Fitting an antibody Fv to an acidic site on a prophage protein

The chemical problem at this site was how to cover carboxylates. The target, a prophage protein, presents loops rich in glutamate and aspartate beside hydrophobic residues on its strands and helices. An acid gives up water when a binder covers it, and generally needs hydrogen bonds or a positive charge in return. All structures and effects on binding here were computed from a model's assessment of the interface, not measured.

Target sequence: MSTIIELHVERNEEGYWTHPDYSALFGDREVISQEEFQAWERKHGLESTITLLENDGDDEIRKRYFEDGETDISEWSPSKPNGEGWFIASIHDTEEGPVCVWLREARSNGE

Starting Fv: VH: QVQLQESGPGLVKPSQTLSLTCSFSGFPVDLIDVSTGWIRQPSGKGLEWLAYIFFFDYTRYNPSLKSRLTISKDTSKNQVSLKITSVTAADTAVYFCARHSLDEDDYWGQGTLVTVSS VL: DIQMTQSTSSLSASVGDRVTITCRASQRISNFLAWYQQKPGKAVKLLIYYTNKLQSGVPSRFSGSGSGTDYTLTISSLQQEDFATYFCQQRRRNPRTFGQGTKLEIK

Computed backbone of the complex, before any changes:
């Protein structure tokens, strides 16, 4: 169904990682439109969600990042979203702090 | 070429709702890993962020304005809008829309003055 | 929220002077610090991001430095077009907060 599959996550020294197929979507660009992202999801039969470090449950790592100004998030284990089949597409920094992007096969409702 | 342009009422009476619109040209309003939102500047004072939209329609609001703010986007019109309810004279300012990310250039509108007066 | 303080609200200088404007963050911001210029009636203009990286099209007389909580904008030889108000902004995390501004007046 999807040609994009879960890979082993090998985070760098600071704890960041991006799936090669997710990186290829951006190519040389640093940003893309939500329409392009959604078209890519539909093409591969995927759906997505995110976990933000700001809202994730490890108080010590949040304090180090948001209060102490540390960029190393290697000790953050992003919480898996509710439901089955989620795999990581990216752990990267943003203006909202670190995000983890999750992907899974899109499901048809009741079909 | 990227351009942002604010549009607003100019004058609003106290207790009414202030509505502002930011129109984008050159690219979509709805970008991944980009924050788009609103900043204001009262006359002779500093800049105060108000609200922004981020990835997956994640929104943030300045807590000092409590729940008076609503930010929304309209991708079909390529616009971002801000509403401020129950305005007072303290809401008189120049209102700017802006778009930014970690690594890209900032884009700002020219600003639109809104005066709250009876 | 991270508070940004520019302790000097107004500064006078002459064309040709070296000018320094300072900014302090309430916590470490890991060099995620930008400087903006604003002239009366105009939109803000980004000068410097990530402490010392010059925005495209900004003259090389502008430079930035600092680390931790203390940051500085320097104009090496002041020009007449440089009189303006200068704001720092932290970009470490949202909300992106601003200093109160330093108005640079040319004698």
């Amino acid at each position: 169904m999807s040609t994009i599959i879960e890979l082993h996550v090998e985070r760098n020294e600071e704890g960041y990682w991006t799936h090669p197929d997710y990186s290829a979507l951006f190519g040389d660009r640093e940003v893309i439109s939500q329409e392009e992202f959604q078209a890519w999801e539909r093409k591969h039969g995927l759906e997505s969600t995110i976990t933000l470090l700001e809202n994730d449950g490890d108080d010590e790592i949040r304090k180090r990042y948001f209060e102490d100004g540390e960029t190393d998030i290697s000790e953050w284990s992003p919480s898996k979203p509710n439901g089955e089949g989620w795999f990581i597409a990216s752990i990267h920094d943003t203006e909202e702090g670190p995000v983890c992007v999750w992907l899974r096969e899109a499901r048809s409702n009741g079909e | 070429q990227v351009q942002l342009q604010e549009s607003g009422p100019g004058l609003v009476k106290p207790s009414q709702t202030l509505s502002l619109t930011c129109s984008f040209s050159g690219f979509p309003v709805d970008l991944i890993d980009v924050s788009t939102g609103w900043i204001r500047q009262p006359s002779g004072k500093g800049l105060e962020w108000l609200a922004y939209i981020f990835f997956f329609d994640y929104t943030r609001y300045n807590p000092s304005l409590k729940s008076r703010l609503t930010i929304s986007k309209d991708t079909s019109k390529n616009q971002v809008s801000l509403k401020i309810t129950s305005v007072t004279a303290a809401d008189t300012a120049v209102y700017f829309c802006a778009r930014h990310s970690l690594d890209e250039d900032d884009y700002w509108g020219q600003g639109t003055l809104v005066t709250v007066s009876s | 929220d991270i508070q940004m303080t520019q302790s000097t609200s107004s500064l006078s200088a002459s064309v040709g002077d070296r000018v320094t404007i300072t900014c302090r963050a309430s916590q470490r911001i890991s060099n995620f610090l930008a400087w903006y210029q604003q002239k009366p009636g105009k939109a803000v203009k980004l000068l410097i991001y990530y402490t010392n990286k010059l925005q495209s099209g900004v003259p090389s007389r502008f430079s930035g430095s600092g680390s931790g909580t203390d940051y500085t904008l320097t104009i090496s030889s002041l020009q007449q077009e440089d009189f303006a108000t200068y704001f720092c902004q932290q970009r470490r995390r949202n909300p992106r907060t601003f200093g109160q501004g330093t108005k640079l007046e040319i004698k």

Numbering is sequential along each chain. Binder residues are marked VH or VL, and unmarked residues belong to the target.

1. The first step was VH L102P in CDR-H3, where the leucine lay against Asp93, Thr94 and Glu95, its backbone hydrogen bonded to Glu95. Predicted association was disfavored relative to the starting design. Proline touched Val31 instead, and VH Ser35 also lost its bond to Glu95. Proline has no amide hydrogen and restricts the backbone, which probably disturbed the loop's fit around that glutamate.

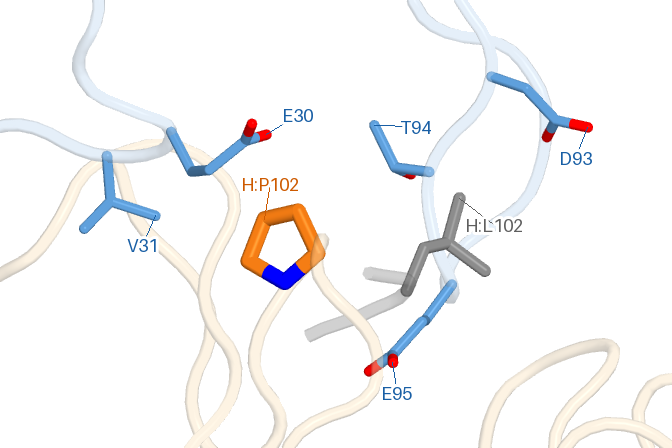
VH L102P, with the old side chain in gray, the new one in orange, and target residues Glu30, Val31, Asp93, Thr94 and Glu95 in blue. The close-ups each come from a single predicted structure, whose polar contacts are dashed; a bond that most other predictions lack is treated as absent in the text.

2. VL R93Q changed a CDR-L3 arginine that rested on Phe66. In the prediction it seemed not to matter for binding, so arginine stayed. Glutamine only grazed Phe66 and Glu95, while VH Ser35 lost its bond to Glu95 and VH Tyr52 let go of Glu96. The positive charge was apparently dispensable here.

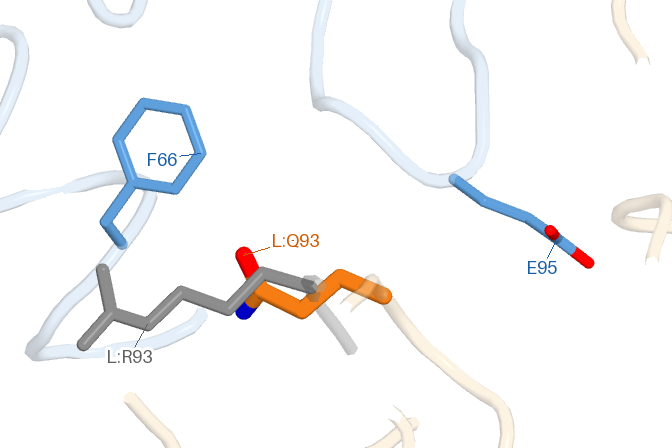
VL R93Q beside target Phe66 and Glu95.

3. VL R93V put a short, branched side chain at the same Phe66 contact. Given this edit, the Fv was expected to bind worse. The model could not place the variant reliably. Since glutamine had been tolerated, valine may have lacked the reach or flexibility this position needed.

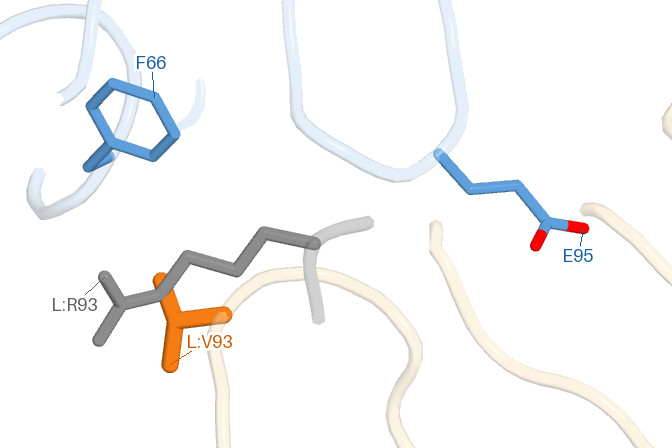
VL R93V laid onto the earlier design's pose, with target Phe66 and Glu95.

4. VL R96N replaced the CDR-L3 arginine that formed a salt bridge with Glu95. Honestly, the modelled mutant looked like a step backward. Asparagine hardly reached Glu95, and new bonds from VL Gln27 and VL Arg93 to the target backbone came with losses elsewhere. The likely cost was leaving a covered carboxylate without its countercharge.

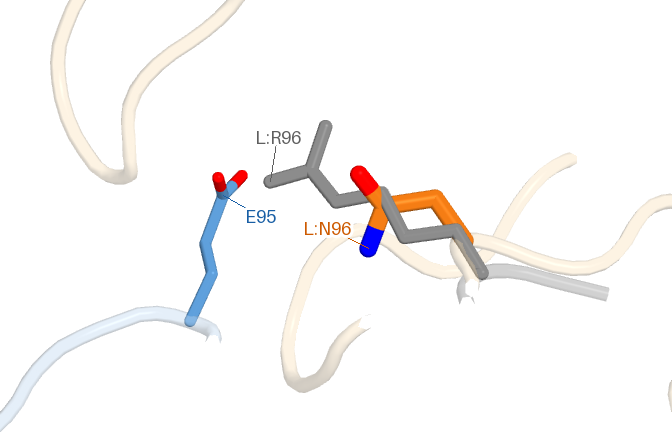
VL R96N with target Glu95.

5. VH H100S changed a CDR-H3 histidine that both leaned on Glu95 and hydrogen bonded to it. The computed change in binding was a decrease. Serine kept a hydrogen bond but not the packing, and contacts from VH Phe56 to Phe37 and VH Glu104 to Val31 disappeared. This suggested that the ring's bulk mattered along with its polarity.

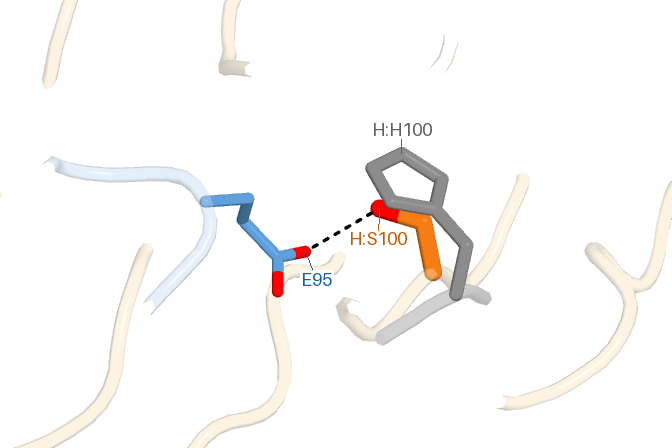
VH H100S next to target Glu95.

6. VH S35R, in CDR-H1, exchanged another hydrogen bond partner of Glu95 for arginine. According to the structural model, binding decreased sharply. No dependable arrangement of the complex emerged. Arginine complements glutamate in charge, but it probably could not fit a space that serine shared with several other Glu95 partners.

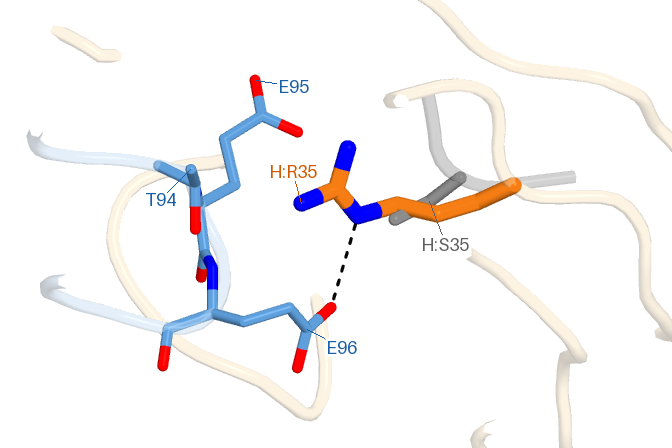
VH S35R with target Thr94, Glu95 and Glu96.

7. VL N94D altered a CDR-L3 asparagine that touched Glu95 and Glu96, bonding backbone to backbone with the first and also hydrogen bonding to the second. Predicted association was strongly disfavored relative to the best design so far. The binding geometry was left uncertain. Aspartate has nearly the same shape, so the likely trouble was replacing an amide donor with a negative charge beside two glutamates.

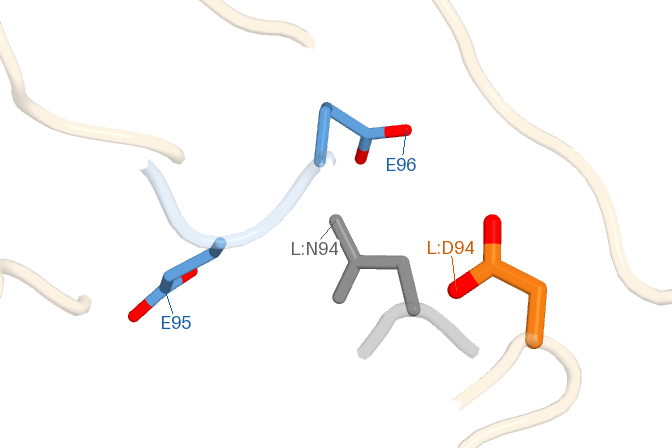
VL N94D superimposed on the earlier design's pose, with target Glu95 and Glu96.

8. VL R93S swapped the arginine on Phe66 for a small polar residue. This seemed to hurt predicted binding, and the variant had no trustworthy placement. With serine and valine both falling behind where glutamine had held level, length looked more important than polarity alone.

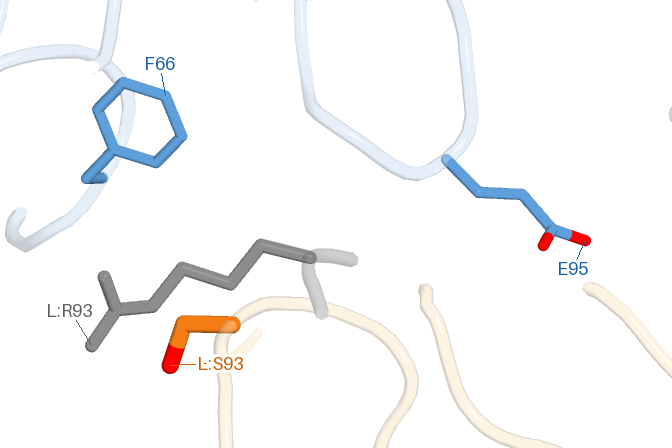
VL R93S overlaid on the earlier design's pose, with target Phe66 and Glu95.

9. VH F54Y added a hydroxyl to the CDR-H2 ring that sat against Thr94 and Glu96. With this edit, the Fv was predicted to bind far worse. There were no reliable contacts to inspect, but one plausible reading is that the ring's tip had no room for an oxygen, or no partner for it.

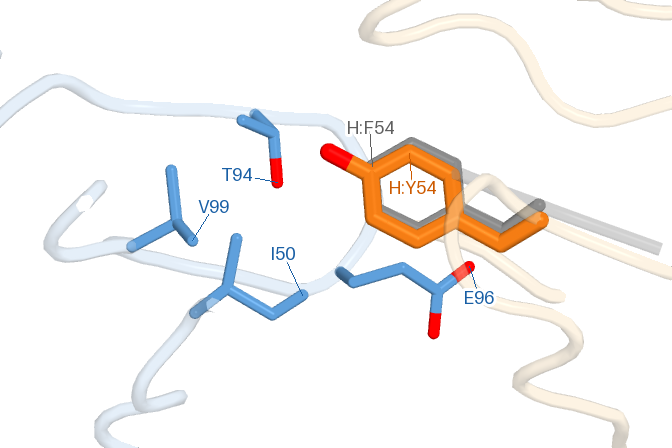
VH F54Y among target Ile50, Thr94, Glu96 and Val99.

10. VL N94L put a hydrocarbon in place of the asparagine bonded to Glu95 and Glu96. Frankly, this mutant looked like a setback in the model, and its position on the target was unresolved. Leucine's side chain, like aspartate's, cannot donate a hydrogen bond. It adds no charge repulsion, though, which may explain the smaller penalty.

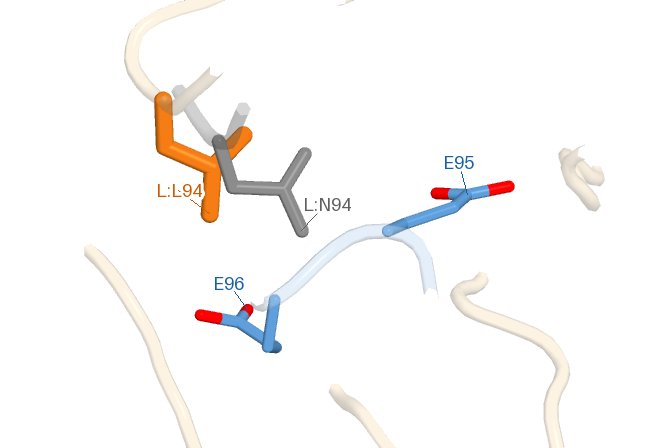
VL N94L beside target Glu95 and Glu96.

11. VH F54N replaced the ring against Thr94 and Glu96 with a small amide. The predicted effect on binding was a large decrease, and the model settled on no convincing complex. Taken with the tyrosine result, this suggested a snug nonpolar fit for phenylalanine, despite the polar residues it touched.

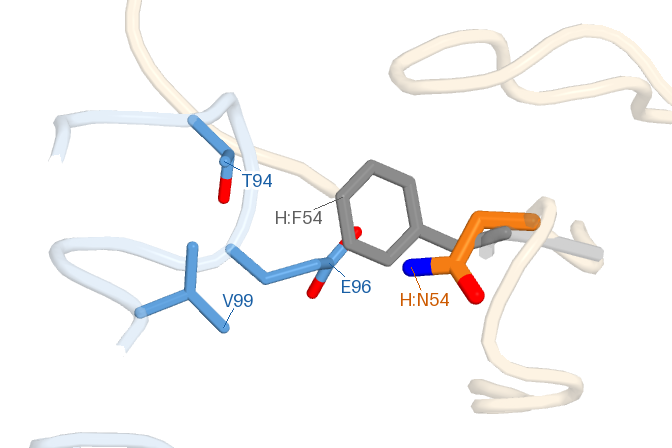
VH F54N with target Thr94, Glu96 and Val99.

12. VH F55W enlarged the neighboring CDR-H2 aromatic, which contacted Ile50. According to the structural model, it increased binding, and the edit was carried forward. Tryptophan kept Ile50, reached Phe37 and Val101, and hydrogen bonded to Gln34. Meanwhile VH Phe56 gave up Phe37 and Ser48, and VH Lys73 lost its bond to Gln34. The larger ring probably filled the hydrophobic patch between helix and strands more completely.

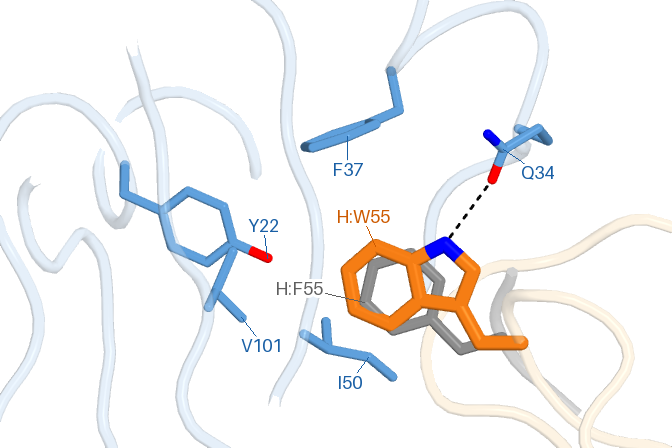
VH F55W among target Tyr22, Gln34, Phe37, Ile50 and Val101.

13. VH D33N neutralized a CDR-H1 aspartate that touched His92 and hydrogen bonded to it. Predicted association was favored over the best design so far, so this edit joined VH F55W. Asparagine kept the His92 bond and added one to the Glu30 backbone, while the backbone of VH Glu104 also gained a bond to Glu30. Losses included the VH Trp55 bond to Gln34 and the VH Arg60 salt bridge with Glu96. The amide likely helped by supplying a donor and removing a negative charge near an acidic loop.

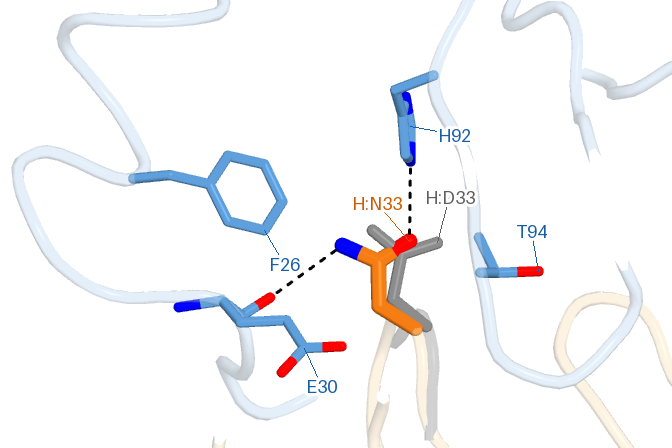
VH D33N with target Phe26, Glu30, His92 and Thr94.

14. VH D103H changed a CDR-H3 aspartate whose backbone bonded to Glu30 while its charge sat close to that same acid. It seemed to make no difference to modelled binding and was not kept. Histidine preserved the backbone bond and removed the like-charge pairing, and VL Arg92 gained a salt bridge with Asp93. This position may have contributed mainly through its backbone.

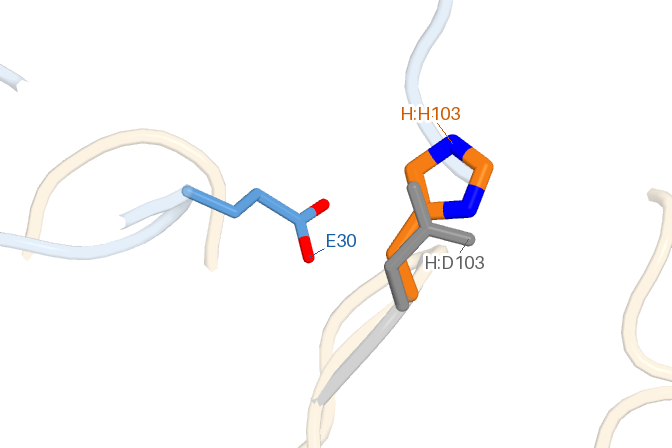
VH D103H next to target Glu30.

15. VH L102N returned to the CDR-H3 leucine, which now lay on Asp93 and Thr94 with its backbone bonded to Glu30. Given asparagine, the Fv was expected to bind much worse. The new residue kept Glu30 and Thr94 and bonded to the Glu95 backbone, but it left Asp93, and VH Glu104 lost its hydrogen bonds to Glu30 and Val31. As proline had also suggested, leucine probably helped seat the surrounding loop.

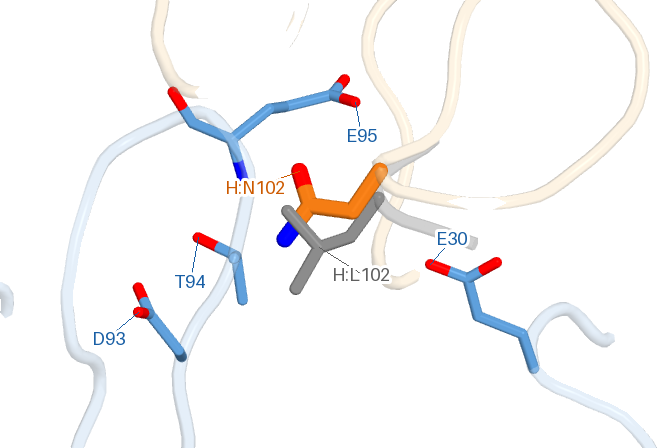
VH L102N with target Glu30, Asp93, Thr94 and Glu95.

16. VH V34A trimmed a CDR-H1 valine that pressed against Val31. This mutant looked like a big improvement in predicted binding, and the edit was retained. Alanine still touched Val31, while VH Phe27 gained contact with Ile32 and Ser33, and VH Asn33 with Glu30. Some contacts went, including VH Leu31 on Ser33 and VH Phe54 on Leu52. A smaller side chain may have let CDR-H1 settle closer, though the contacts do not fully explain the size of the gain.

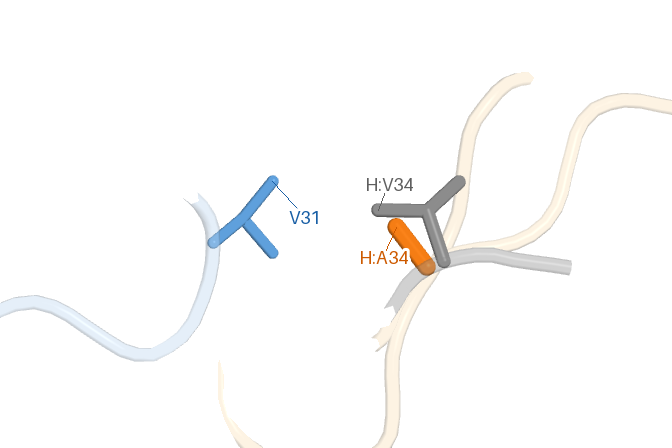
VH V34A beside target Val31.

17. VL R28K changed a CDR-L1 arginine that formed a salt bridge with Glu70, touched Gly69 and bonded to the Asp68 backbone. Computed binding was essentially unchanged, so arginine stayed. Lysine kept the salt bridge and the Gly69 contact but dropped the Asp68 bond, while VL Arg93 gained one to the Tyr65 backbone. Either long cation apparently served.

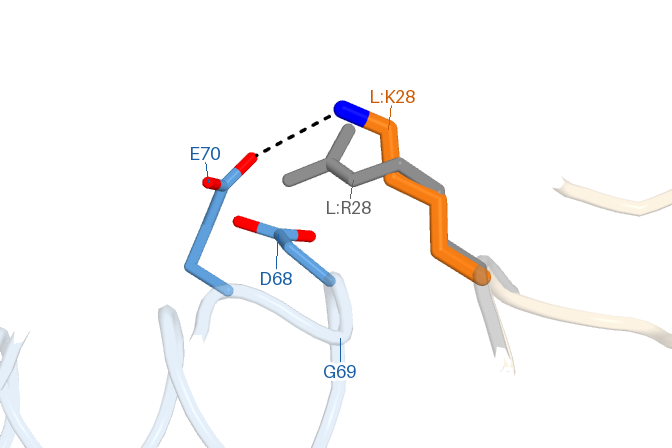
VL R28K with target Asp68, Gly69 and Glu70.

The best design overall carried VH D33N/V34A/F55W with VL unchanged. It was predicted to bind far better than the start, with a confidently modelled interface.

Its sequence: VH: QVQLQESGPGLVKPSQTLSLTCSFSGFPVDLINASTGWIRQPSGKGLEWLAYIFWFDYTRYNPSLKSRLTISKDTSKNQVSLKITSVTAADTAVYFCARHSLDEDDYWGQGTLVTVSS VL: DIQMTQSTSSLSASVGDRVTITCRASQRISNFLAWYQQKPGKAVKLLIYYTNKLQSGVPSRFSGSGSGTDYTLTISSLQQEDFATYFCQQRRRNPRTFGQGTKLEIK

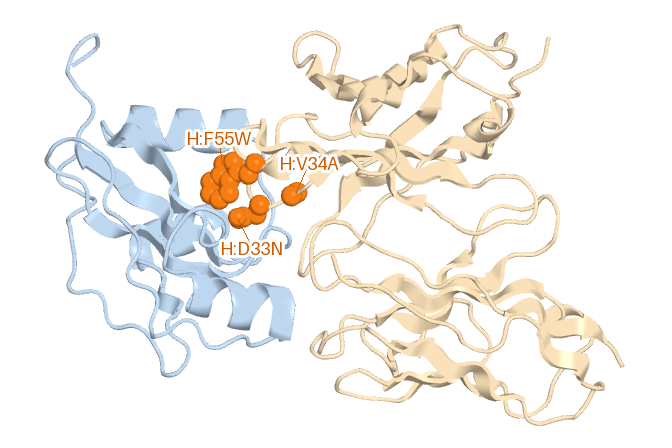
The whole final complex, with the target in pale blue, the binder in pale orange and the VH D33N/V34A/F55W side chains as orange spheres.

The predictions favored a binder that surrounded Glu95 and Glu96 with well-fitted polar partners: small VH Ser35, the ring of VH His100, the amide of VL Asn94 and the charge of VL Arg96. Beside these they preferred nonpolar support from VH Phe54 and VH Leu102, and a large aromatic, VH Trp55, over Ile50, Val99 and Val101. Along the Glu30 and Val31 loop they favored neutral VH Asn33 followed by compact VH Ala34. There was more freedom at VL 93 (arginine or glutamine), VL 28 (arginine or lysine) and VH 103 (aspartate or histidine).

The predictions argued against an acid or a hydrocarbon at VL 94, shorter side chains at VL 93, VL 96 or VH 100, added polarity at VH 54 or VH 102, and proline at VH 102. Even on this acidic surface, arginine at VH 35 was strongly disfavored, so a complementary charge seemed useful only where its side chain also fit.